A surface made of exposed aliphatic side chains, proline rings and backbone groups poses a problem of fit: a partner has to cover the nonpolar atoms while making room for the polar ones among them. The site considered here, on ribonuclease H from Hyphomicrobiales, is such a surface, formed where a helix lies beside two strands and the loop that joins them. Its partner is a helical minibinder of 70 residues. Nothing here is measured in a laboratory; structures and outcomes alike are computed predictions.

The target sequence is: MEGHLQPTPSPSSKLLGEKPQADAFVVYADGSSLQNPGPAGWAVLVIPPHGGPQTFAGSEPWATNNQMELRAAIEALNVLPMDAAGVIRCDSEYVVKGVSDWRSGWERRGWRNSKGQPVANADLWRTLYRLSDDRPGVRFAWVRGHAGDPGNELADMLARAEASKAAARVAPVSLPHTLLCAGEAS

The starting binder is: SISDKDRNTLILAFLHYEKYKDKDAFIKTAEKVLENYSGEKAENFRKGVELFRKTGDTKKIFKALKAFLA

Folding the sequences together gives this model.
Amino acid sequence: MEGHLQPTPSPSSKLLGEKPQADAFVVYADGSSLQNPGPAGWAVLVIPPHGGPQTFAGSEPWATNNQMELRAAIEALNVLPMDAAGVIRCDSEYVVKGVSDWRSGWERRGWRNSKGQPVANADLWRTLYRLSDDRPGVRFAWVRGHAGDPGNELADMLARAEASKAAARVAPVSLPHTLLCAGEAS
Amino acid sequence: SISDKDRNTLILAFLHYEKYKDKDAFIKTAEKVLENYSGEKAENFRKGVELFRKTGDTKKIFKALKAFLA
Repeated sequence: MEGHLQPTPSPSSKLLGEKPQADAFVVYADGSSLQNPGPAGWAVLVIPPHGGPQTFAGSEPWATNNQMELRAAIEALNVLPMDAAGVIRCDSEYVVKGVSDWRSGWERRGWRNSKGQPVANADLWRTLYRLSDDRPGVRFAWVRGHAGDPGNELADMLARAEASKAAARVAPVSLPHTLLCAGEAS
Repeated sequence: SISDKDRNTLILAFLHYEKYKDKDAFIKTAEKVLENYSGEKAENFRKGVELFRKTGDTKKIFKALKAFLA
């Protein structure tokens, strides 16, 4: 990707690793695809500055890990008000580099990579960028996956639970004695 | 295995504990959820909750929680 060869995280807006401000949201986002691609899930854990934590989660019958990491990041932005201040933590280097490094090059080159081919997942990226631009107080921060950060680990567990539910829905159907019973496919 | 509702309840309780350090609120919530479960996983988590009551050890209760949610 040509854009990822361009330096350009802004020091003041989407910086990774900055400590959250007082009165800030802390959000964990994670996505998982069981066979990559395959049945997949995403999860968002929101810790608001005031009030209690919230969870959001969903699934797709088929997606890649990168698509679900993008989906989780998009859903994390969606649940925050436009005037929110805070940080979205995720363990996807793909998401973090796309936010911090690759955007400018992709936009300058009309969403084509260095080989002149369309950037993968461009529609998801454009959605993420629009939502992020609408929330200038929110930044992304990378966390190392499976390294003991409780929020990231809980988000991962919830995303995998959603992916497993999606897998059960797409599993081969064994027809029972009553062929037309509602719910035999599920 | 744990229901979606109870998984979410425990996740929210632990996140609340991480933010506010209200050990007793987490324990109360965990014990209420556990009323609906039996078996080795549930008994191991009960033991983890009792150790947490005594020690306040966040790492150990999180490890026990992960094992129960898995």

On the target, the strands supply Leu45, Ile47, Gln54 and Thr55, and the loop runs from Pro48 to Pro53. The helical side presents Pro150, Leu154, Met157, Leu158 and Ala161, bordered by the charges of Glu153 and Lys165. The binder lays its first helix across both parts of the site and brings its fourth helix against the helical side. Each mutant is made from the current lead, initially the starting binder, and is judged against it. All mutations are in the binder.

In comparison to the starting design, the binder carrying Leu12Val shows a large gain in predicted affinity. Leu12, in the first helix, spreads over the target's Pro53, Gln54 and Thr55, whereas valine reaches only Pro53. A shorter contact list is thus no sign of a poorer interface. One reading is that leucine is too long for the space above the strand, and that the compact valine lets the helix sit more comfortably while still covering the proline ring. This mutant becomes the current lead.

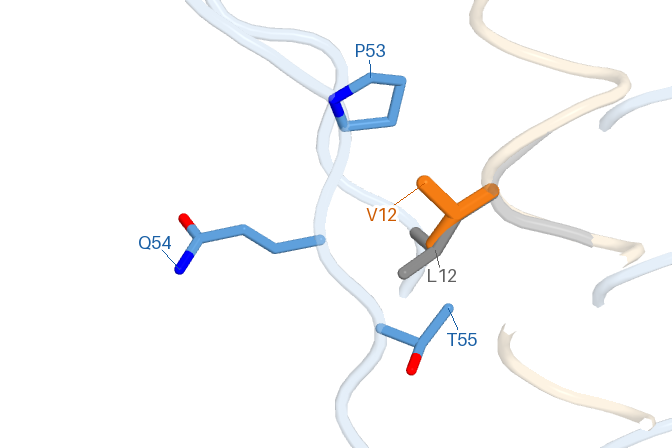
Leu12Val beside target Pro53, Gln54 and Thr55, with the old side chain in gray, the new one in orange and target residues in blue. In every panel, a dashed line is a polar contact in that particular model; the description keeps to bonds found in a majority of the models.

Asp4Ser + Leu51Glu seems to enhance affinity in the model. Asp4, near the start of the first helix, forms a salt bridge with the target's Lys165 but also lies close to the like charge of Glu162. Serine keeps a hydrogen bond to Lys165 without that repulsion. Position 51, in the third helix, has no steady contact with the target as either leucine or glutamate. Relief of the charge conflict is a plausible explanation, although the share of each mutation cannot be separated. Both are carried forward.

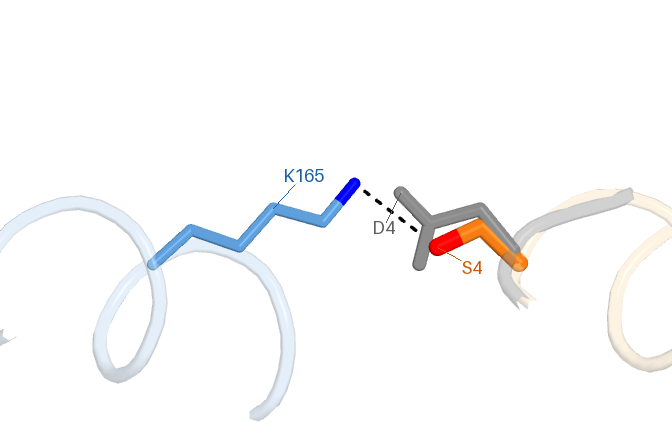
Asp4Ser, shown with target Lys165.

For Phe26Tyr, the predicted outcome is a loss in engagement of the target. This position belongs to the second helix, and neither ring makes steady contact with the target, so the contacts do not explain the result. The added hydroxyl may disturb the binder's own packing. Phe26 is retained.

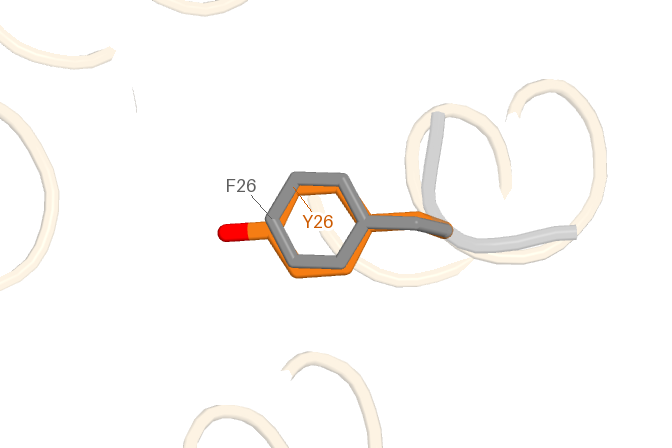
Phe26Tyr, with no target residue close enough to be drawn.

With Leu69Phe, computed binding comes out weaker than for the current lead. Leu69, at the end of the fourth helix, only grazes the target's Leu154 and Met157. Phenylalanine presses more firmly on Met157, but elsewhere the binder's Tyr20 loses its hydrogen bond to the backbone of target Gly51. The rigid ring may win its local contact at the expense of the fit across the site, and it is not adopted.

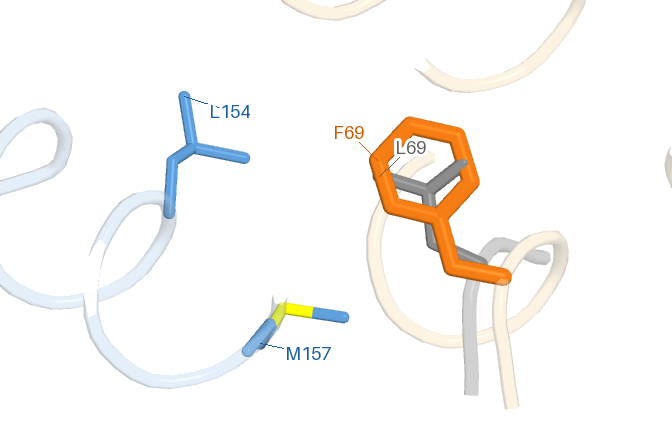
Leu69Phe beside target Leu154 and Met157.

Relative to the current lead, the binder carrying Leu69Val shows a loss of predicted affinity. Valine also settles against the target's Met157 and gives up the light touch on Leu154. A larger and a smaller residue have now both firmed up the Met157 contact without benefit, so bulk alone cannot be the explanation. Leucine's shape, or its greater readiness to form a helix, may suit this position better than either. Leu69 stays.

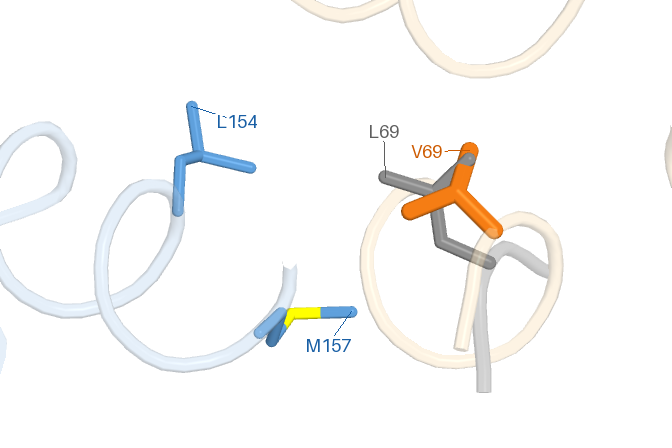
Leu69Val beside target Leu154 and Met157.

Arg7Gln is predicted to diminish affinity. Arg7, in the first helix, rests against the target's Ala161, while glutamine merely brushes Leu158 and Ala161. Arginine has a long stretch of methylene groups beneath its charge and can serve as a packing residue. The shorter glutamine probably offers less cover to this nonpolar patch and brings a polar amide closer to it. The lead keeps Arg7.

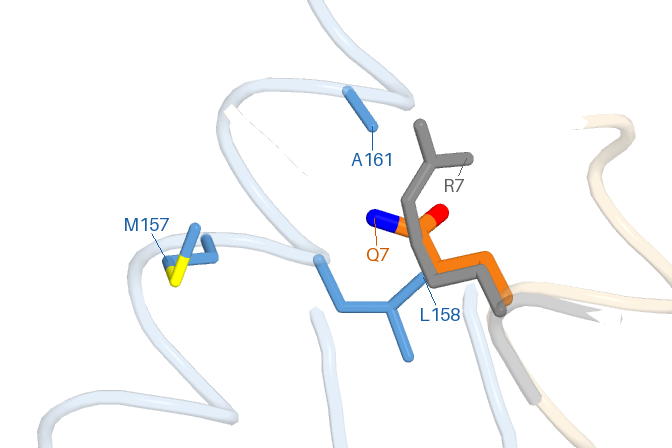
Arg7Gln near target Met157, Leu158 and Ala161.

The modelled effect of Asn8Gly + Phe62Tyr on engagement of the target is a large loss. In the first helix, Asn8 lightly contacts the target's Thr55 and Leu158, and glycine keeps only the touch on Thr55. In the fourth, tyrosine preserves the contacts of Phe62 with target Pro150, Glu153 and Leu154 and adds a hydrogen bond to Glu153. Meanwhile the binder's Val12 gains contact with Gln54, and its Leu15 loses Leu154.

The new hydrogen bond evidently does not rescue the pair. Glycine may loosen the helix, or the hydroxyl may be costly to bury, and this mutant cannot distinguish the two. Neither mutation is kept.

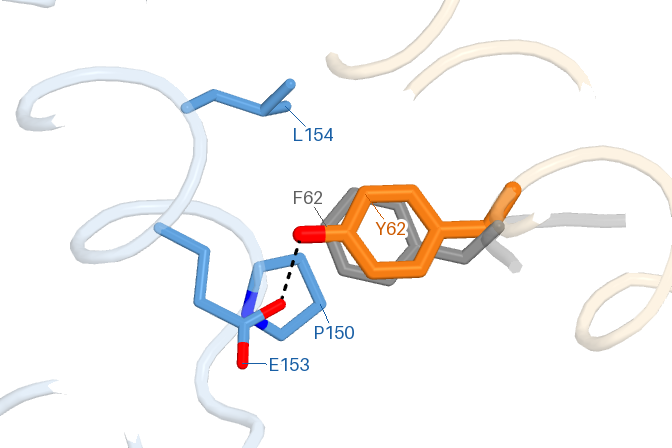
Phe62Tyr among target Pro150, Glu153 and Leu154.

With Lys19Trp + Leu65Gln, predicted binding is far weaker than for the current lead. Beforehand, Lys19 in the first helix lies against the target's Ile47, and Leu65 in the fourth just reaches Leu154. The mutant cannot be placed on the target with confidence, so its contacts cannot be described. A bulky indole beside the target's loop and a polar amide in place of a leucine are both conceivable causes. The pair is set aside.

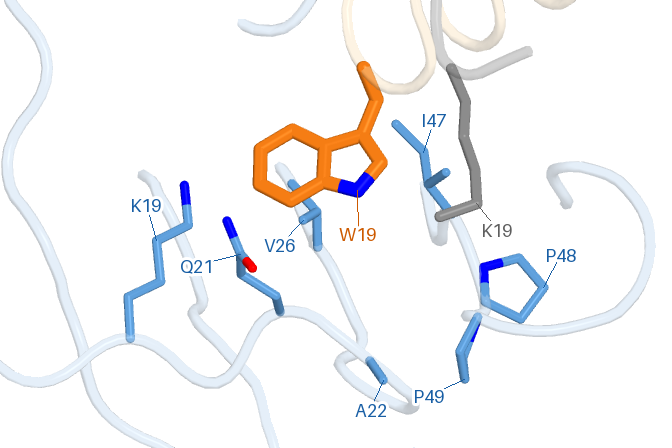
The binder's Lys19Trp, with nearby target residues including Ile47, Pro48 and Pro49.

Compared with the current lead, the binder carrying His16Met shows a large loss of computed affinity. Both histidine and methionine lie against the target's Pro53 from the first helix, so the contacts leave the loss unexplained. Nearness to a proline ring apparently does not guarantee that a more hydrophobic residue will help. His16 remains in place.

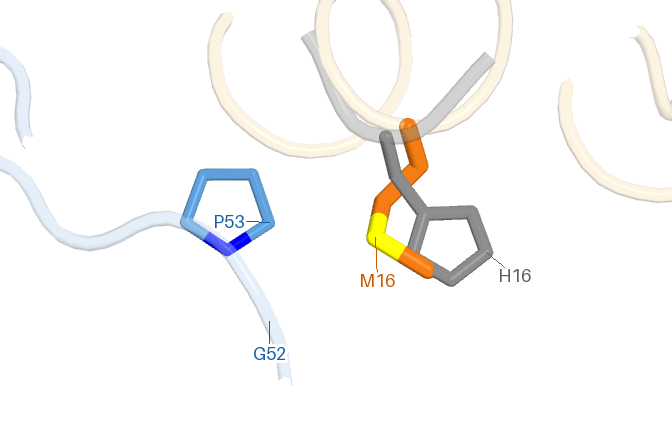
His16Met next to target Gly52 and Pro53.

Val12Leu appears in the prediction to diminish affinity sharply. The reversion restores contacts with the target's Gln54 and Thr55 alongside Pro53, and with them returns the poorer result. The same preference now holds with or without the mutations at binder positions 4 and 51, which strengthens the inference that the space above this strand suits a short side chain. Val12 is retained.

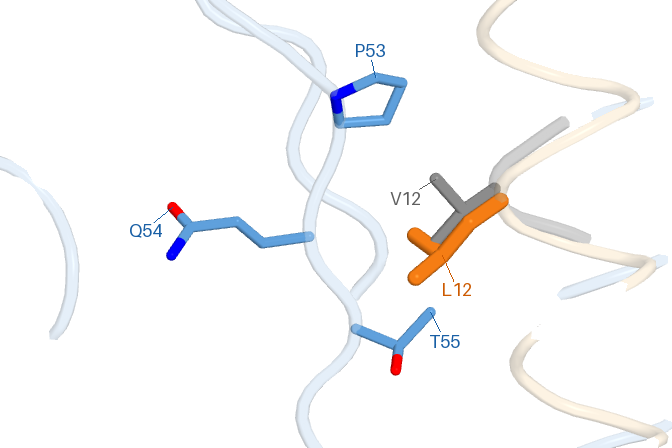
Val12Leu beside target Pro53, Gln54 and Thr55.

For His16Arg, the predicted outcome is improved engagement of the target. Arginine contacts the target's Pro53, just as histidine does, and forms no new salt bridge or hydrogen bond with the target. The contacts again give no clear reason. Since methionine fares badly here and arginine well, the position may favor a polar end that can face water at the rim of the interface. Arg16 enters the current lead.

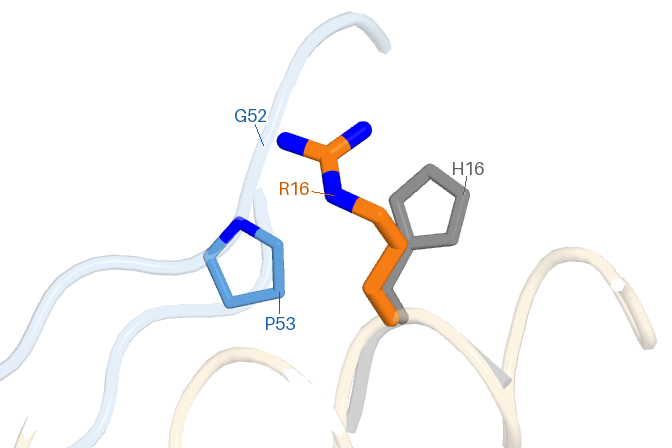
His16Arg next to target Gly52 and Pro53.

With Val12Tyr + Ala70Ile, modelled binding comes out far weaker than for the current lead. Tyrosine extends over the target's Gly52 as well as Pro53. At the binder's C terminus, isoleucine turns a marginal touch on Met157 into packing against Met157 and Ala161. The whole pose shifts: the binder's Arg7 moves from Ala161 to Leu158, Asn8 gains a hydrogen bond to Thr55, and Leu69 closes on Met157, but Ile11 and Leu15 both lose the target's Leu45.

The added bulk seems to lever the first helix off a central hydrophobic contact. That would agree with the behavior of leucine at position 12, though Ile70 may share the responsibility. Neither mutation is carried forward.

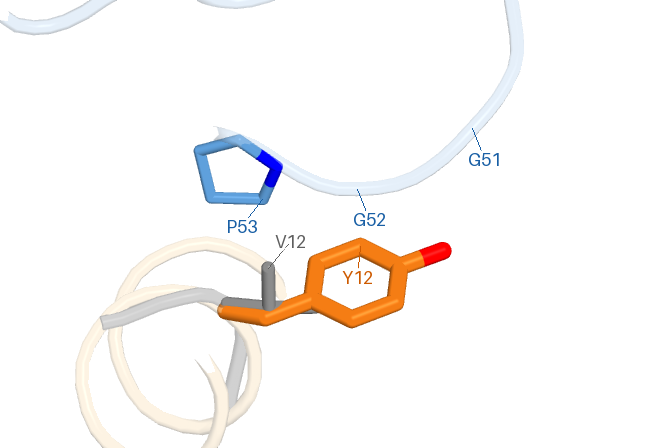
Val12Tyr near target Gly51, Gly52 and Pro53, with the old binder laid onto the new pose.

Against the current lead, the binder carrying Arg7Met + Arg16Ser shows a gain in predicted affinity. Where Arg7 meets only the target's Ala161, methionine spans Met157, Leu158 and Ala161. Ser16 maintains the contact with Pro53, and the binder's Asn8 gains a hydrogen bond to Thr55. A long, flexible, uncharged side chain is a natural match for the patch beneath position 7, consistent with the poorer showing of glutamine, and serine keeps position 16 polar. Neither mutation is tested alone, so the gain belongs to the pair, which becomes part of the lead.

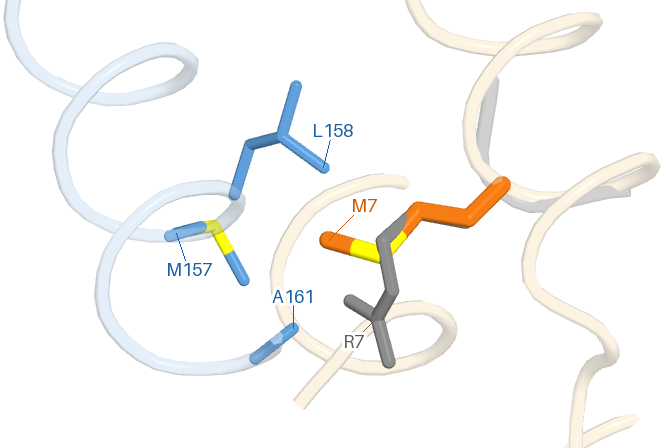
Arg7Met against target Met157, Leu158 and Ala161.

Lys66Ala seems to diminish affinity in the model. Lys66, in the fourth helix, does two jobs: its chain lies along the target's Glu153 and Met157, and its amino group forms a salt bridge with Glu153. Alanine retains only Met157, and the binder's Ser16 also loses its contact with Pro53. The likely cost is the removal of both charge pairing and packing at Glu153. Lys66 is kept.

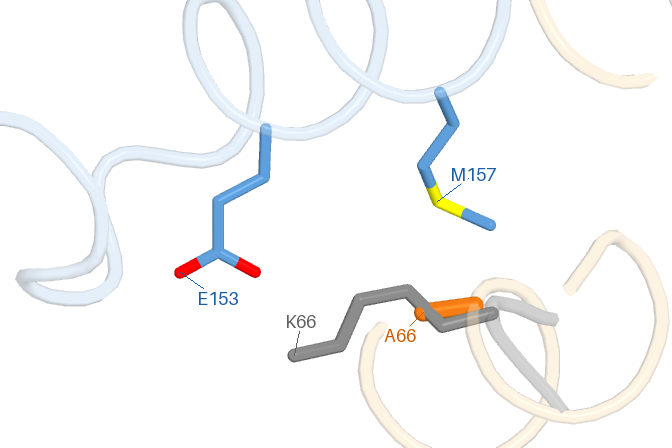
Lys66Ala beside target Glu153 and Met157.

The computed outcome of Leu15Phe + Lys66Ile is a large loss of engagement. In the lead, Leu15 of the first helix joins the parts of the site by contacting the target's Leu45, Pro53 and Leu154, while Lys66 pairs with Glu153. No reliable bound arrangement emerges for the mutant. Isoleucine cannot form the salt bridge, and phenylalanine may crowd the space that leucine fills, but their separate effects are unknown. The lead is unchanged.

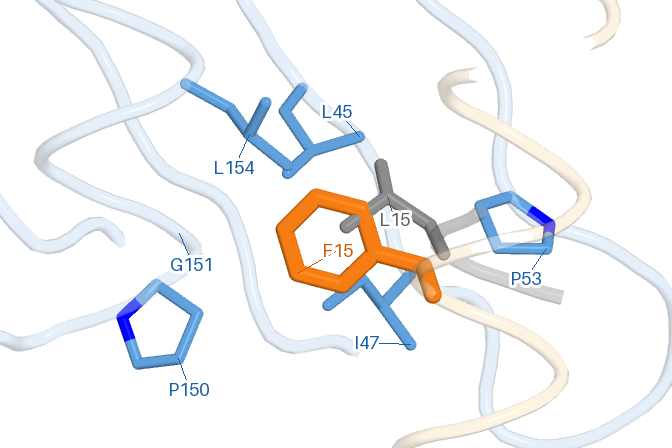
Leu15Phe among target residues including Leu45, Pro53 and Leu154.

With Leu65Met, predicted binding is about equal to that of the current lead. Methionine converts the glancing contact between this fourth-helix position and the target's Leu154 into firmer packing. That leucine is already covered by the binder's Ile11, Leu15 and Phe62, so perhaps little remains to be gained. Leu65 stays.

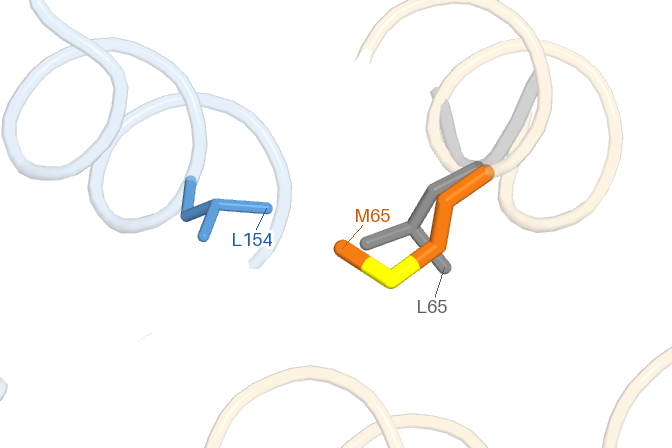
Leu65Met beside target Leu154.

In comparison to the current lead, the binder carrying Ser4Ala shows essentially no change in predicted affinity. Alanine gives up the hydrogen bond to the target's Lys165 and stays only in slight contact with it. The bond appears to be worth little, as is common where water competes for both partners. If position 4 contributes to the earlier gain, removal of the aspartate is therefore a likelier reason than the serine hydroxyl. Ser4 is retained.

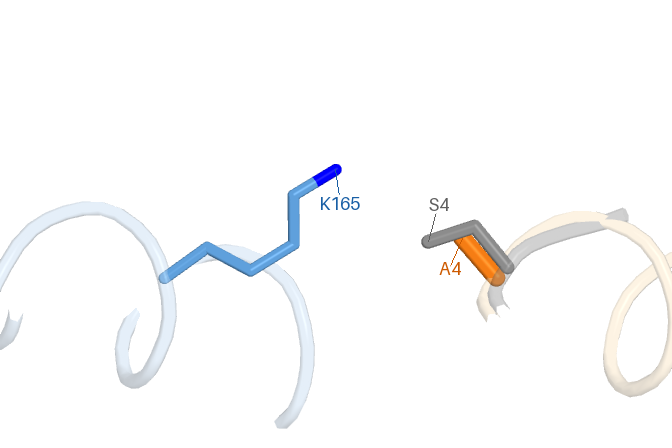
Ser4Ala, shown with target Lys165.

The best design overall carries Asp4Ser + Arg7Met + Leu12Val + His16Ser + Leu51Glu. It is predicted to bind far better than the starting binder, and its interface is modelled with confidence.

Its sequence is: SISSKDMNTLIVAFLSYEKYKDKDAFIKTAEKVLENYSGEKAENFRKGVEEFRKTGDTKKIFKALKAFLA

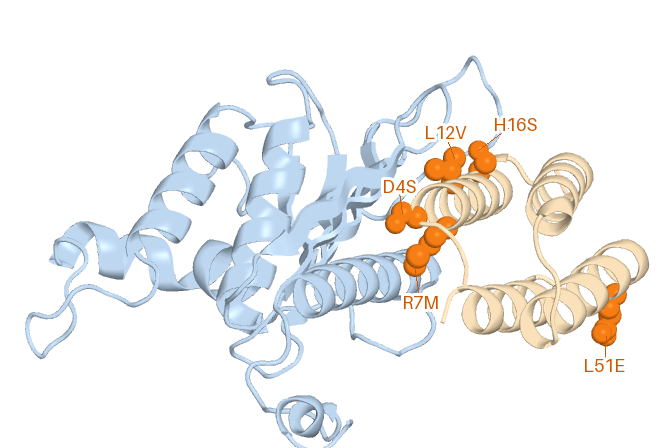
The final complex, with the target in pale blue, the binder in pale orange and the side chains that differ from the start as orange spheres.

For this target, the predictions favor a closely fitted nonpolar center. The binder's Ile11 and Leu15 cover target Leu45 and Leu154, Phe14 and Phe62 meet Pro150, and the flexible Met7 lies across Met157, Leu158 and Ala161. Over the target's Pro53, they favor a compact valine at binder position 12 and a polar residue, such as arginine or serine, at position 16.

Around that center, the favored design pairs binder Lys66 with target Glu153. Its Asn8 hydrogen bonds to Thr55, Lys19 to the backbone of Pro48 and Pro49, and Tyr20 to the backbone of Gly51, although these hydrogen bonds are not tested in isolation. Binder position 4 accepts a small neutral residue, position 65 either leucine or methionine, and position 69 does best with leucine among the residues tried.

The predictions argue against extra bulk at position 12, glutamine at 7, methionine at 16, tyrosine at 26 and loss of the lysine at 66. From paired mutations, they also suggest caution with glycine in the first helix, large rings at 15 and 19, and an acid near the target's Glu162. Above all, they favor side chains that preserve the fit of the whole binder over those that merely add a contact.